Side-chain recognition between a minibinder and a DUF4364 protein

The target, a DUF4364 domain-containing protein from Bacillota, or possibly one domain of it: MNMYYDDVQIRLIILYALSKLKISASEDRLQELLVWSNILDYFTMMDFLLDMQNLGMITTVLIEDKTCYDITVKGSETVTMFEDKIPMSIRERIYDGAMQILDNISRGREIVTDIVPIDMKKYLAKCGIYERGTPLLEINLFAGSRKSAQEIQERFKKGAGELYRIILEKIVE

The starting design, a helical minibinder of 80 residues: MNQREAIAVLAFAAMYFPDGREIYLKFLGSKQTEEELVETMKEMIELLKEEIKNSKDEKEKEMAEELKKRLEEILKAHNQ

Here is the predicted structure of the unmutated complex.
Amino acid sequence: MNMYYDDVQIRLIILYALSKLKISASEDRLQELLVWSNILDYFTMMDFLLDMQNLGMITTVLIEDKTCYDITVKGSETVTMFEDKIPMSIRERIYDGAMQILDNISRGREIVTDIVPIDMKKYLAKCGIYERGTPLLEINLFAGSRKSAQEIQERFKKGAGELYRIILEKIVE
Amino acid sequence: MNQREAIAVLAFAAMYFPDGREIYLKFLGSKQTEEELVETMKEMIELLKEEIKNSKDEKEKEMAEELKKRLEEILKAHNQ
Repeated sequence: MNMYYDDVQIRLIILYALSKLKISASEDRLQELLVWSNILDYFTMMDFLLDMQNLGMITTVLIEDKTCYDITVKGSETVTMFEDKIPMSIRERIYDGAMQILDNISRGREIVTDIVPIDMKKYLAKCGIYERGTPLLEINLFAGSRKSAQEIQERFKKGAGELYRIILEKIVE
Repeated sequence: MNQREAIAVLAFAAMYFPDGREIYLKFLGSKQTEEELVETMKEMIELLKEEIKNSKDEKEKEMAEELKKRLEEILKAHNQ
């Protein structure tokens, strides 16, 4: 639930995110930027994406069979004019998140997870970060259940960049 | 006239005031000529006047006044 924002602020937040990403953003990229960060909830984001498309603020393009979202000139002008209606701290979080996503894209960075059963009740959570196919980090973590392995995967997806940075800081100078 | 600014203000008004949505969508479905933009701005100004007069929410009244003022200023520049 986005109990901190009214409907207009939610629309401006989405437009601001798209304006800072400066790419055709898939649903997954928008979730990464706005939902995983706890700025918006998923259902709110998806409902307002459709509404904003109907208002001409965003448009869709098909890239490799995925629907991606672009801000229109109308959307860009609107958010530029009214961005001060979004709290400064939220704007900074969106900007920083967008820059991280763009950096990952420019590096060809992917986050991949898998669950591999070892035995009847023993699992490995395989989590990796790759740049253009080159592994930057691969972690295999033992889990006593499939549920535990799934939780490890979800936490890795949400915090992979920060985790990688921490590991580098501790192990590599 | 700064048509991009006018359209941005109209779009924001449409997002903020439900009754403004129909006014804006009518413009989007048109040829979007300067004449149609000016007419849409005038229609939106009348809606905003109603909001200023009738709204019980002070924040809504302040927003309506701000948006109305911006549209009126753009129209003045157009008529000069």

The site is mostly helical. It includes the target's nonpolar V8, L12, L55, V73, M81 and F82, the loop residue M57, and the charged R11, D51, K74, E77 and K85. The binder faces it with helices 1, 2 and 4. All structures and outcomes here are computed, not measured in an assay. Each round makes one or two swaps in the current lead, initially the starting design, and is judged against it. Swaps are always in the binder, and target residues are identified as such.

Round 1. R4L+Y16T moves predicted binding upward. Both swaps lie in helix 1 and keep their partners: L4 rests on target V73 and E77 as the arginine does, and T16 meets target V8 as the tyrosine does. Binder A8 also picks up target T78, and binder M15 picks up target M52. The helix may be seating more closely, though this comparison cannot divide the credit. Both swaps are carried forward in the new current lead.

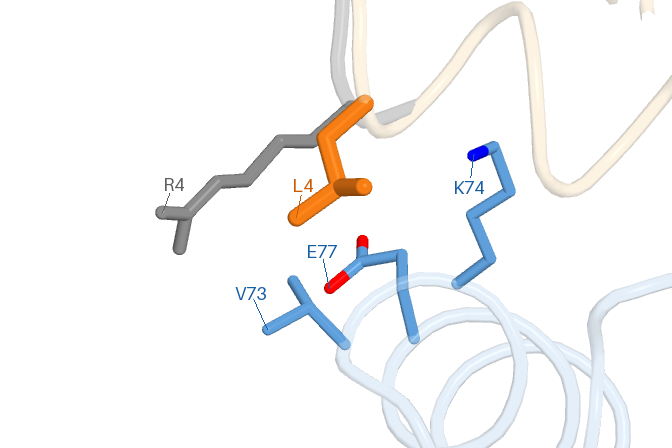
R4L beside target V73, K74 and E77, with the old side chain gray, the new one orange and the target's residues blue. Dashes in these pictures mark polar contacts in a single prediction; the text counts only contacts that most of the models share.

Round 2. For A8H, the predicted verdict is strongly detrimental. In the current lead, A8 of helix 1 nestles against target E77, T78 and M81. With histidine, the model finds no reliable placement for the binder. The likely reason is space, since an imidazole ring needs far more room than a methyl group. The alanine stays.

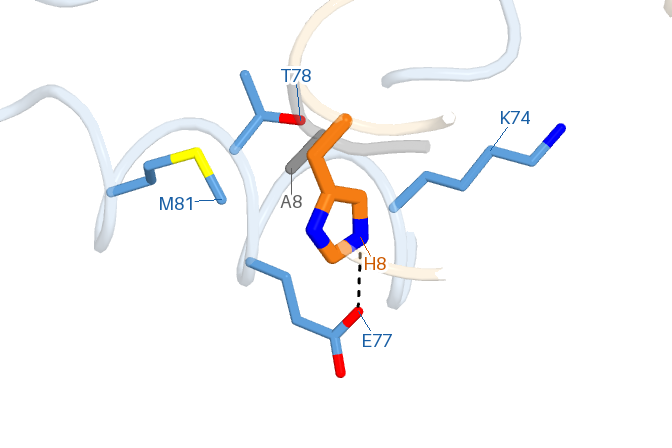
A8H with target K74, E77, T78 and M81.

Round 3. E5D+L25I is predicted to hurt binding severely. In helix 1, D5 keeps the glutamate's contact with target M81, but its carboxylate now lies near that of target E77. In helix 2, L25 only grazes target N54 and L55, and isoleucine grazes just the latter. Charge repulsion is a plausible cause, although both new residues are also poorer helix formers than those they replace. Neither is kept.

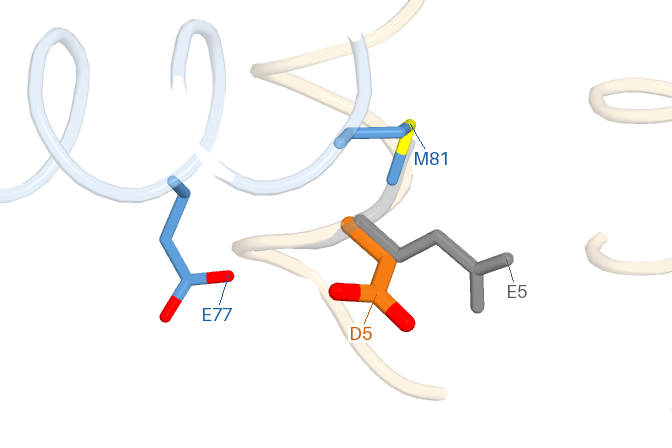
E5D next to target E77 and M81.

Round 4. F12I+R21L amounts to a predicted setback. F12 of helix 1 spans target V8, L12 and F82, whereas isoleucine touches target T78 and F82. R21 of helix 2 forms a salt bridge with target D51 and leans on target L55, despite the like charge of target R11 nearby; leucine merely brushes that target leucine. Binder M15 gains target L55, while binder V9 loses target M81. The missing ring, the missing ion pair or both could be responsible, and the current lead stands.

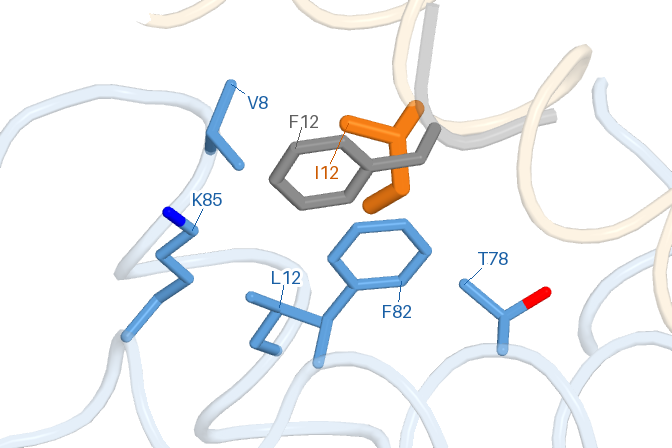
F12I among target V8, L12, T78, F82 and K85.

Round 5. In the A11K+M63N variant, predicted recognition of the target is much poorer. A11 of helix 1 normally lies against target M57, and M63 of helix 4 against target K85, but the variant yields no dependable complex. Lysine may be too long and too charged for the alanine's place, and asparagine offers less nonpolar surface than methionine. The two effects cannot be separated, and both swaps are dropped.

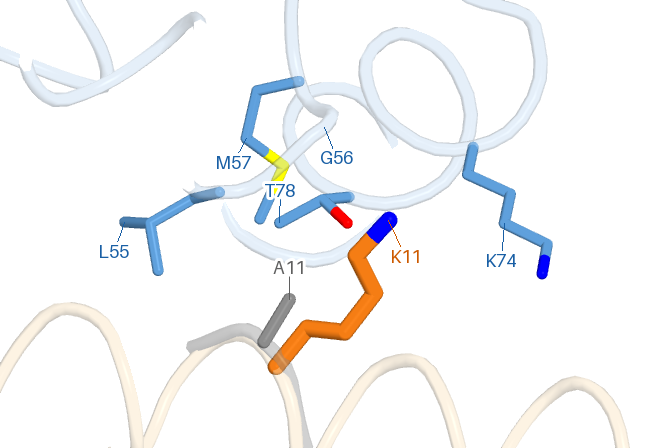
A11K near target L55, G56, M57, K74 and T78.

Round 6. L4N raises a flag for possible affinity loss in the model. Leucine covers both target V73 and E77, while asparagine reaches only the glutamate. Binder M15 also loses target M52, although binder F12 gains target T78. A short polar amide seems a poor substitute for a hydrocarbon side chain beside the target's valine, so L4 remains.

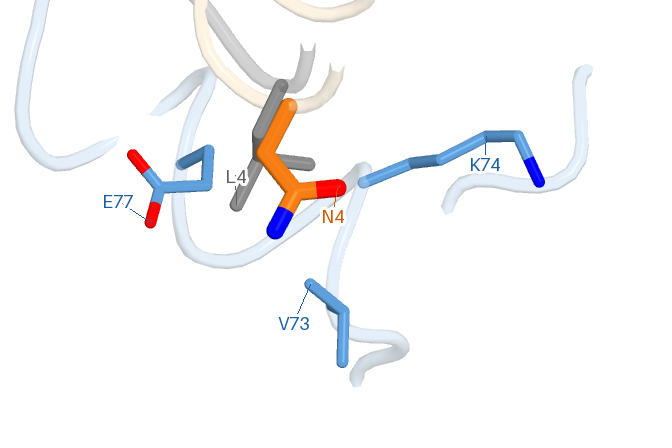
L4N with target V73, K74 and E77.

Round 7. With I7W+F12H, predicted binding falls sharply. In the current lead, I7 of helix 1 lies along target K74, and F12 covers the nonpolar patch of target V8, L12 and F82. The variant has no trustworthy bound arrangement from which to read contacts. Tryptophan may crowd the target's lysine, and histidine, though aromatic, is much more polar than phenylalanine. Either could be the cause, and neither is adopted.

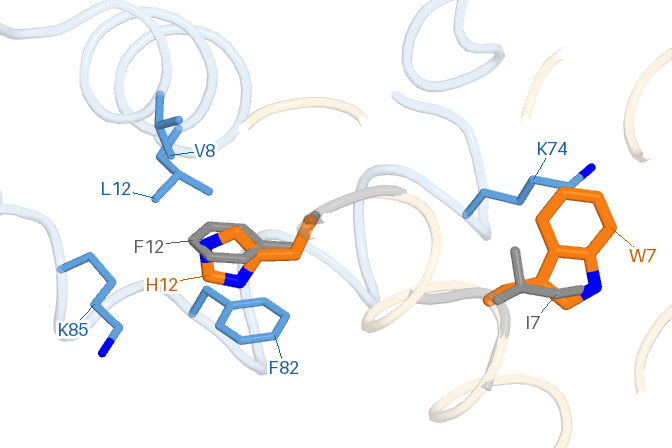
F12H and I7W, laid onto the earlier design's pose, with target V8, L12, K74, F82 and K85.

Round 8. The computed verdict on Y24F+L67D is heavily detrimental. Y24 of helix 2 rests on target L55 and hydrogen-bonds to its backbone, while L67 of helix 4 meets target F82. The model cannot place the variant with confidence. Phenylalanine lacks the hydroxyl that presumably makes the bond, and aspartate brings a charge to a nonpolar contact. Both are reasonable suspects, and the current lead is unchanged.

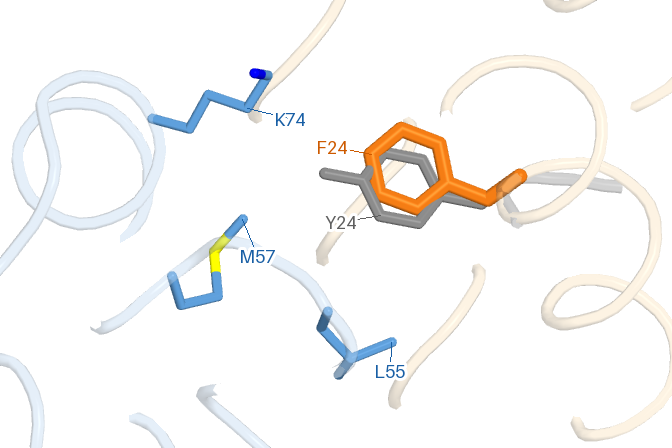
Y24F, laid onto the earlier design's pose, with target L55, M57 and K74.

Round 9. E66Q is predicted neither to help nor to hurt binding appreciably. E66 of helix 4 forms a salt bridge with target K85, whereas the neutral glutamine makes only glancing contact. The ion pair therefore appears dispensable, perhaps because water competes well for both charges. With no gain from the swap, the current lead keeps E66.

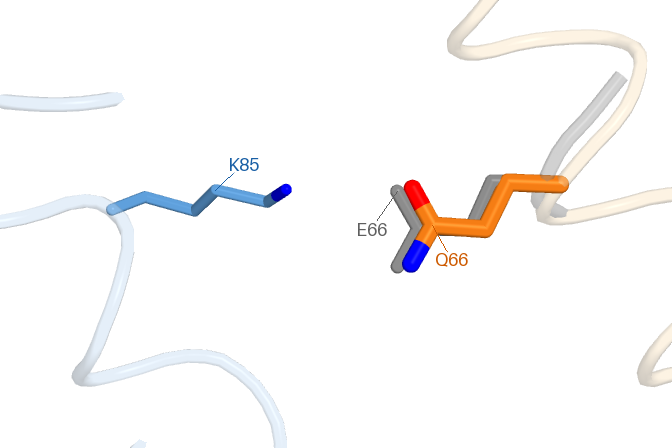
E66Q opposite target K85.

Round 10. E5D+V9E comes out as a major predicted setback. E5 and V9, a turn apart on helix 1, both touch target M81, and with the swaps no credible complex emerges. The variant sets two carboxylates around a methionine, with the acidic target E77 close by. E5D has now appeared in two steep declines, which casts suspicion on it, but it is accompanied each time. The pair is discarded.

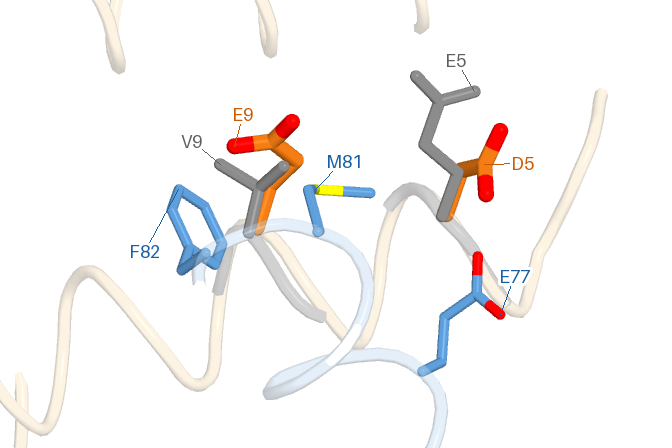
E5D and V9E with target E77, M81 and F82.

Round 11. For I7V+R70M, modelled recognition of the target is poorer. V7 still touches target K74, and M70 in helix 4 touches target F82, as the arginine does in the current lead. The losses lie elsewhere: binder A8 parts from target M81, and binder M15 from target M52. This suggests a small shift of helix 1, but the direct contacts do not show which swap causes it. Neither is retained.

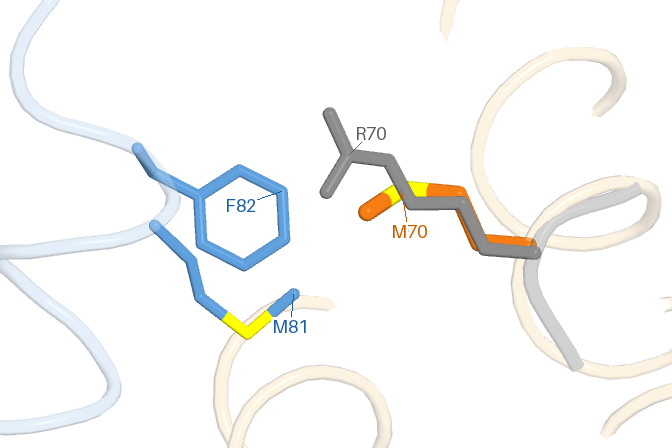
R70M beside target M81 and F82.

Round 12. Q32E is flagged for a predicted affinity gain. Q32 sits in a binder loop and scarcely reaches target K74, whereas glutamate forms a salt bridge with it. The side chain is nearly the same size, so the added charge is the likely source of the benefit. Binder I7 and L28 already flank this lysine, and their cover may explain why this ion pair matters more than the one in round 9. E32 joins L4 and T16 in the current lead.

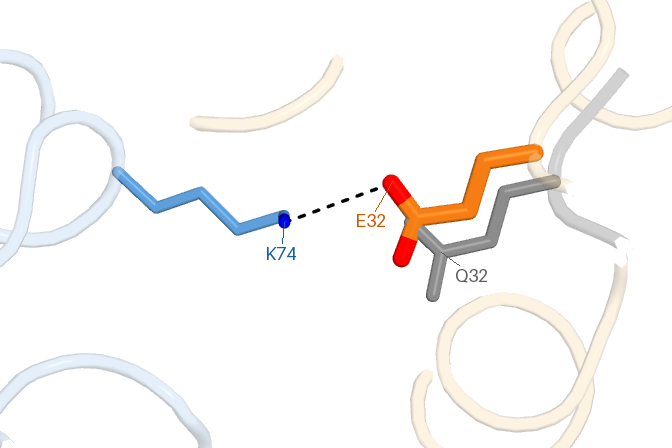
Q32E facing target K74.

Round 13. A8V+F12R sends predicted binding steeply downward. Binder A8 fits against target E77, T78 and M81, and binder F12 against target V8, L12 and F82; the variant has no convincing docked structure. Valine adds a branch where round 2 suggests little room, and arginine puts a charge on a hydrophobic patch. Either might be enough, and both are rejected.

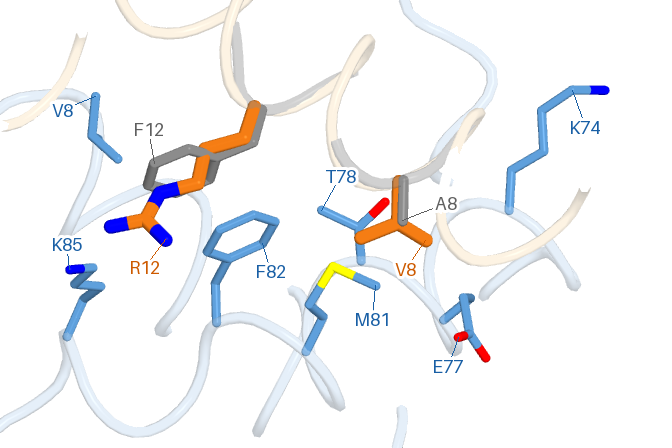
F12R and A8V, laid onto the earlier design's pose, with target V8, K74, E77, T78, M81, F82 and K85.

Round 14. The model's verdict on V9Y is detrimental. Tyrosine keeps the valine's contact with target M81 and adds target F82. However, binder F12 loses target L12, binder M63 loses target K85, and binder R70 loses target F82. The large ring seems to make its new contact by displacing its neighbors, so the current lead keeps V9.

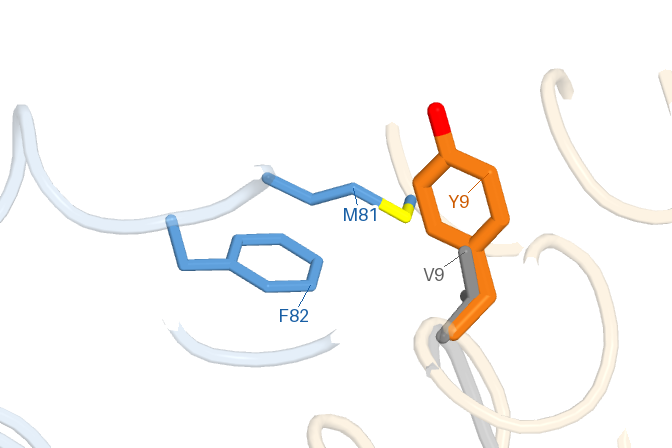
V9Y against target M81 and F82.

Round 15. L4E is expected to hurt binding. Glutamate gives up the leucine's contact with target V73 and sits against target E77, a like charge. Farther away, binder M15 loses target M57, and binder R70 loses target F82. As with asparagine, nonpolar packing is lost, probably with repulsion added here. The swap is not kept.

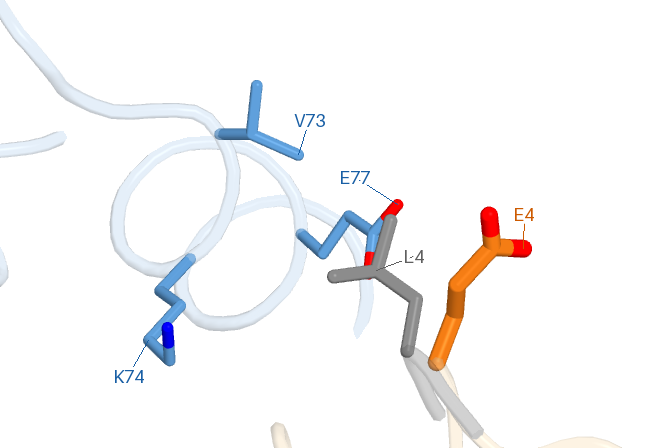
L4E alongside target V73, K74 and E77.

Round 16. L4R, which restores the starting residue, is a predicted setback. Arginine touches target V73 and E77 just as leucine does, but shows no salt bridge to the glutamate. Again binder M15 loses target M57, and binder R70 loses target F82. Leucine now outranks a neutral polar, an acidic and a basic residue, which points to a preference for hydrophobic character. It stays, and probably supplies at least part of the gain in round 1.

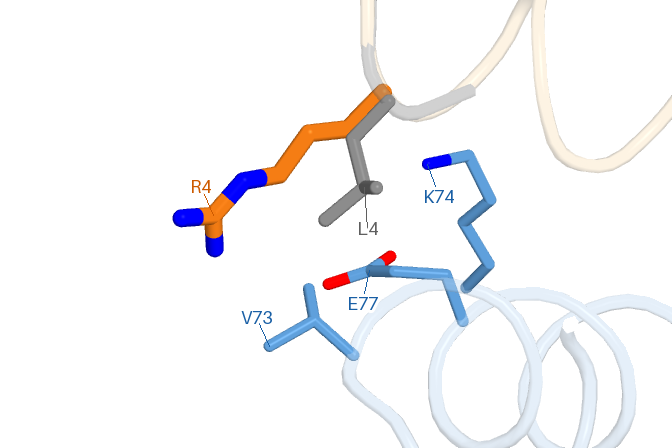
L4R with target V73, K74 and E77.

Round 17. In the R21F variant, predicted recognition is far poorer. R21 pairs with target D51 and lies on target L55, and with phenylalanine the binder's position becomes uncertain. The swap removes the like charge near target R11, but it also removes the salt bridge and introduces a rigid ring. Together with round 4, this suggests that a nonpolar side chain cannot stand in for the arginine, which is retained.

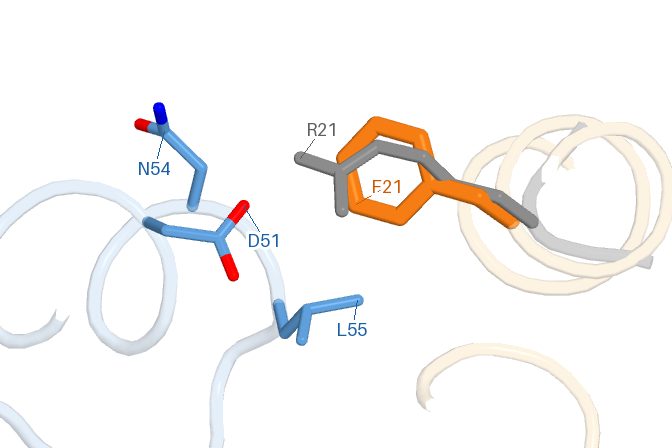
R21F near target D51, N54 and L55.

Round 18. Y24W+L25S is flagged as probably making little difference to predicted affinity. W24 preserves the hydrogen bond to the backbone of target L55, while its packing moves from that residue to target M57 and K74. S25 loses the leucine's faint contacts with target N54 and L55. Binder F12 gains target K85, but binder L4, A8 and V9 lose target V73, T78 and M81, respectively. The gains and losses may roughly cancel, and the current lead stands.

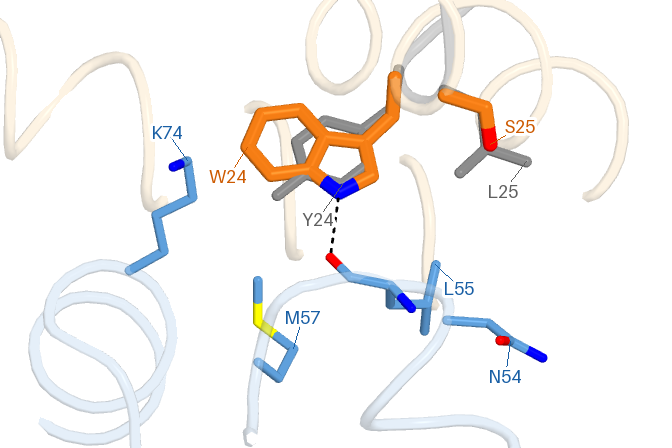
Y24W and L25S with target N54, L55, M57 and K74.

The best design overall is that of round 12, carrying R4L+Y16T+Q32E. Its modelled interface is confident, and it is predicted to bind far better than the starting design.

Its sequence: MNQLEAIAVLAFAAMTFPDGREIYLKFLGSKETEEELVETMKEMIELLKEEIKNSKDEKEKEMAEELKKRLEEILKAHNQ

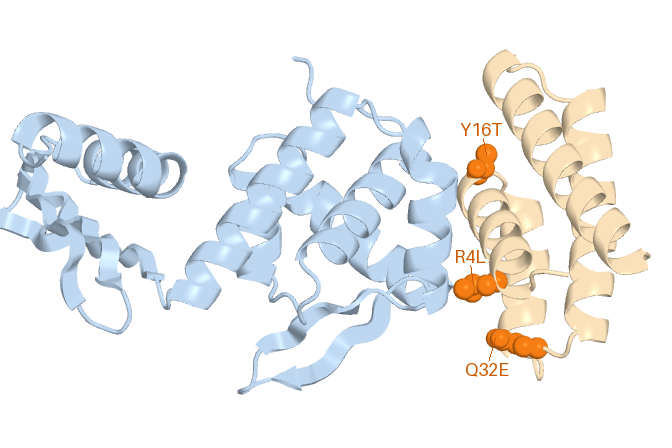
The whole final complex, with the target pale blue, the binder pale orange and the side chains that differ from the start as orange spheres.

For this target, the predictions favor a closely fitted, largely nonpolar face on binder helix 1. Single swaps support leucine at position 4 against target V73, alanine at position 8 against target E77, T78 and M81, and a compact valine at position 9 beside target M81. Paired swaps suggest, less firmly, keeping I7, a small A11 against target M57, and F12 on the patch of target V8, L12 and F82. T16 belongs to the best design but is never tested alone.

Around that face, the predictions favor arginine at binder position 21 for target D51 and glutamate at position 32 for target K74. Position 24 appears to suit an aromatic residue that can donate a hydrogen bond to the backbone of target L55. On binder helix 4, nonpolar M63 and L67 are prudent to keep, while the charge at position 66 seems optional. The changes to avoid are extra bulk at positions 8 and 9, loss of the arginine at 21, polar or charged residues at 4 and probably 12, and new acidic groups close to target E77.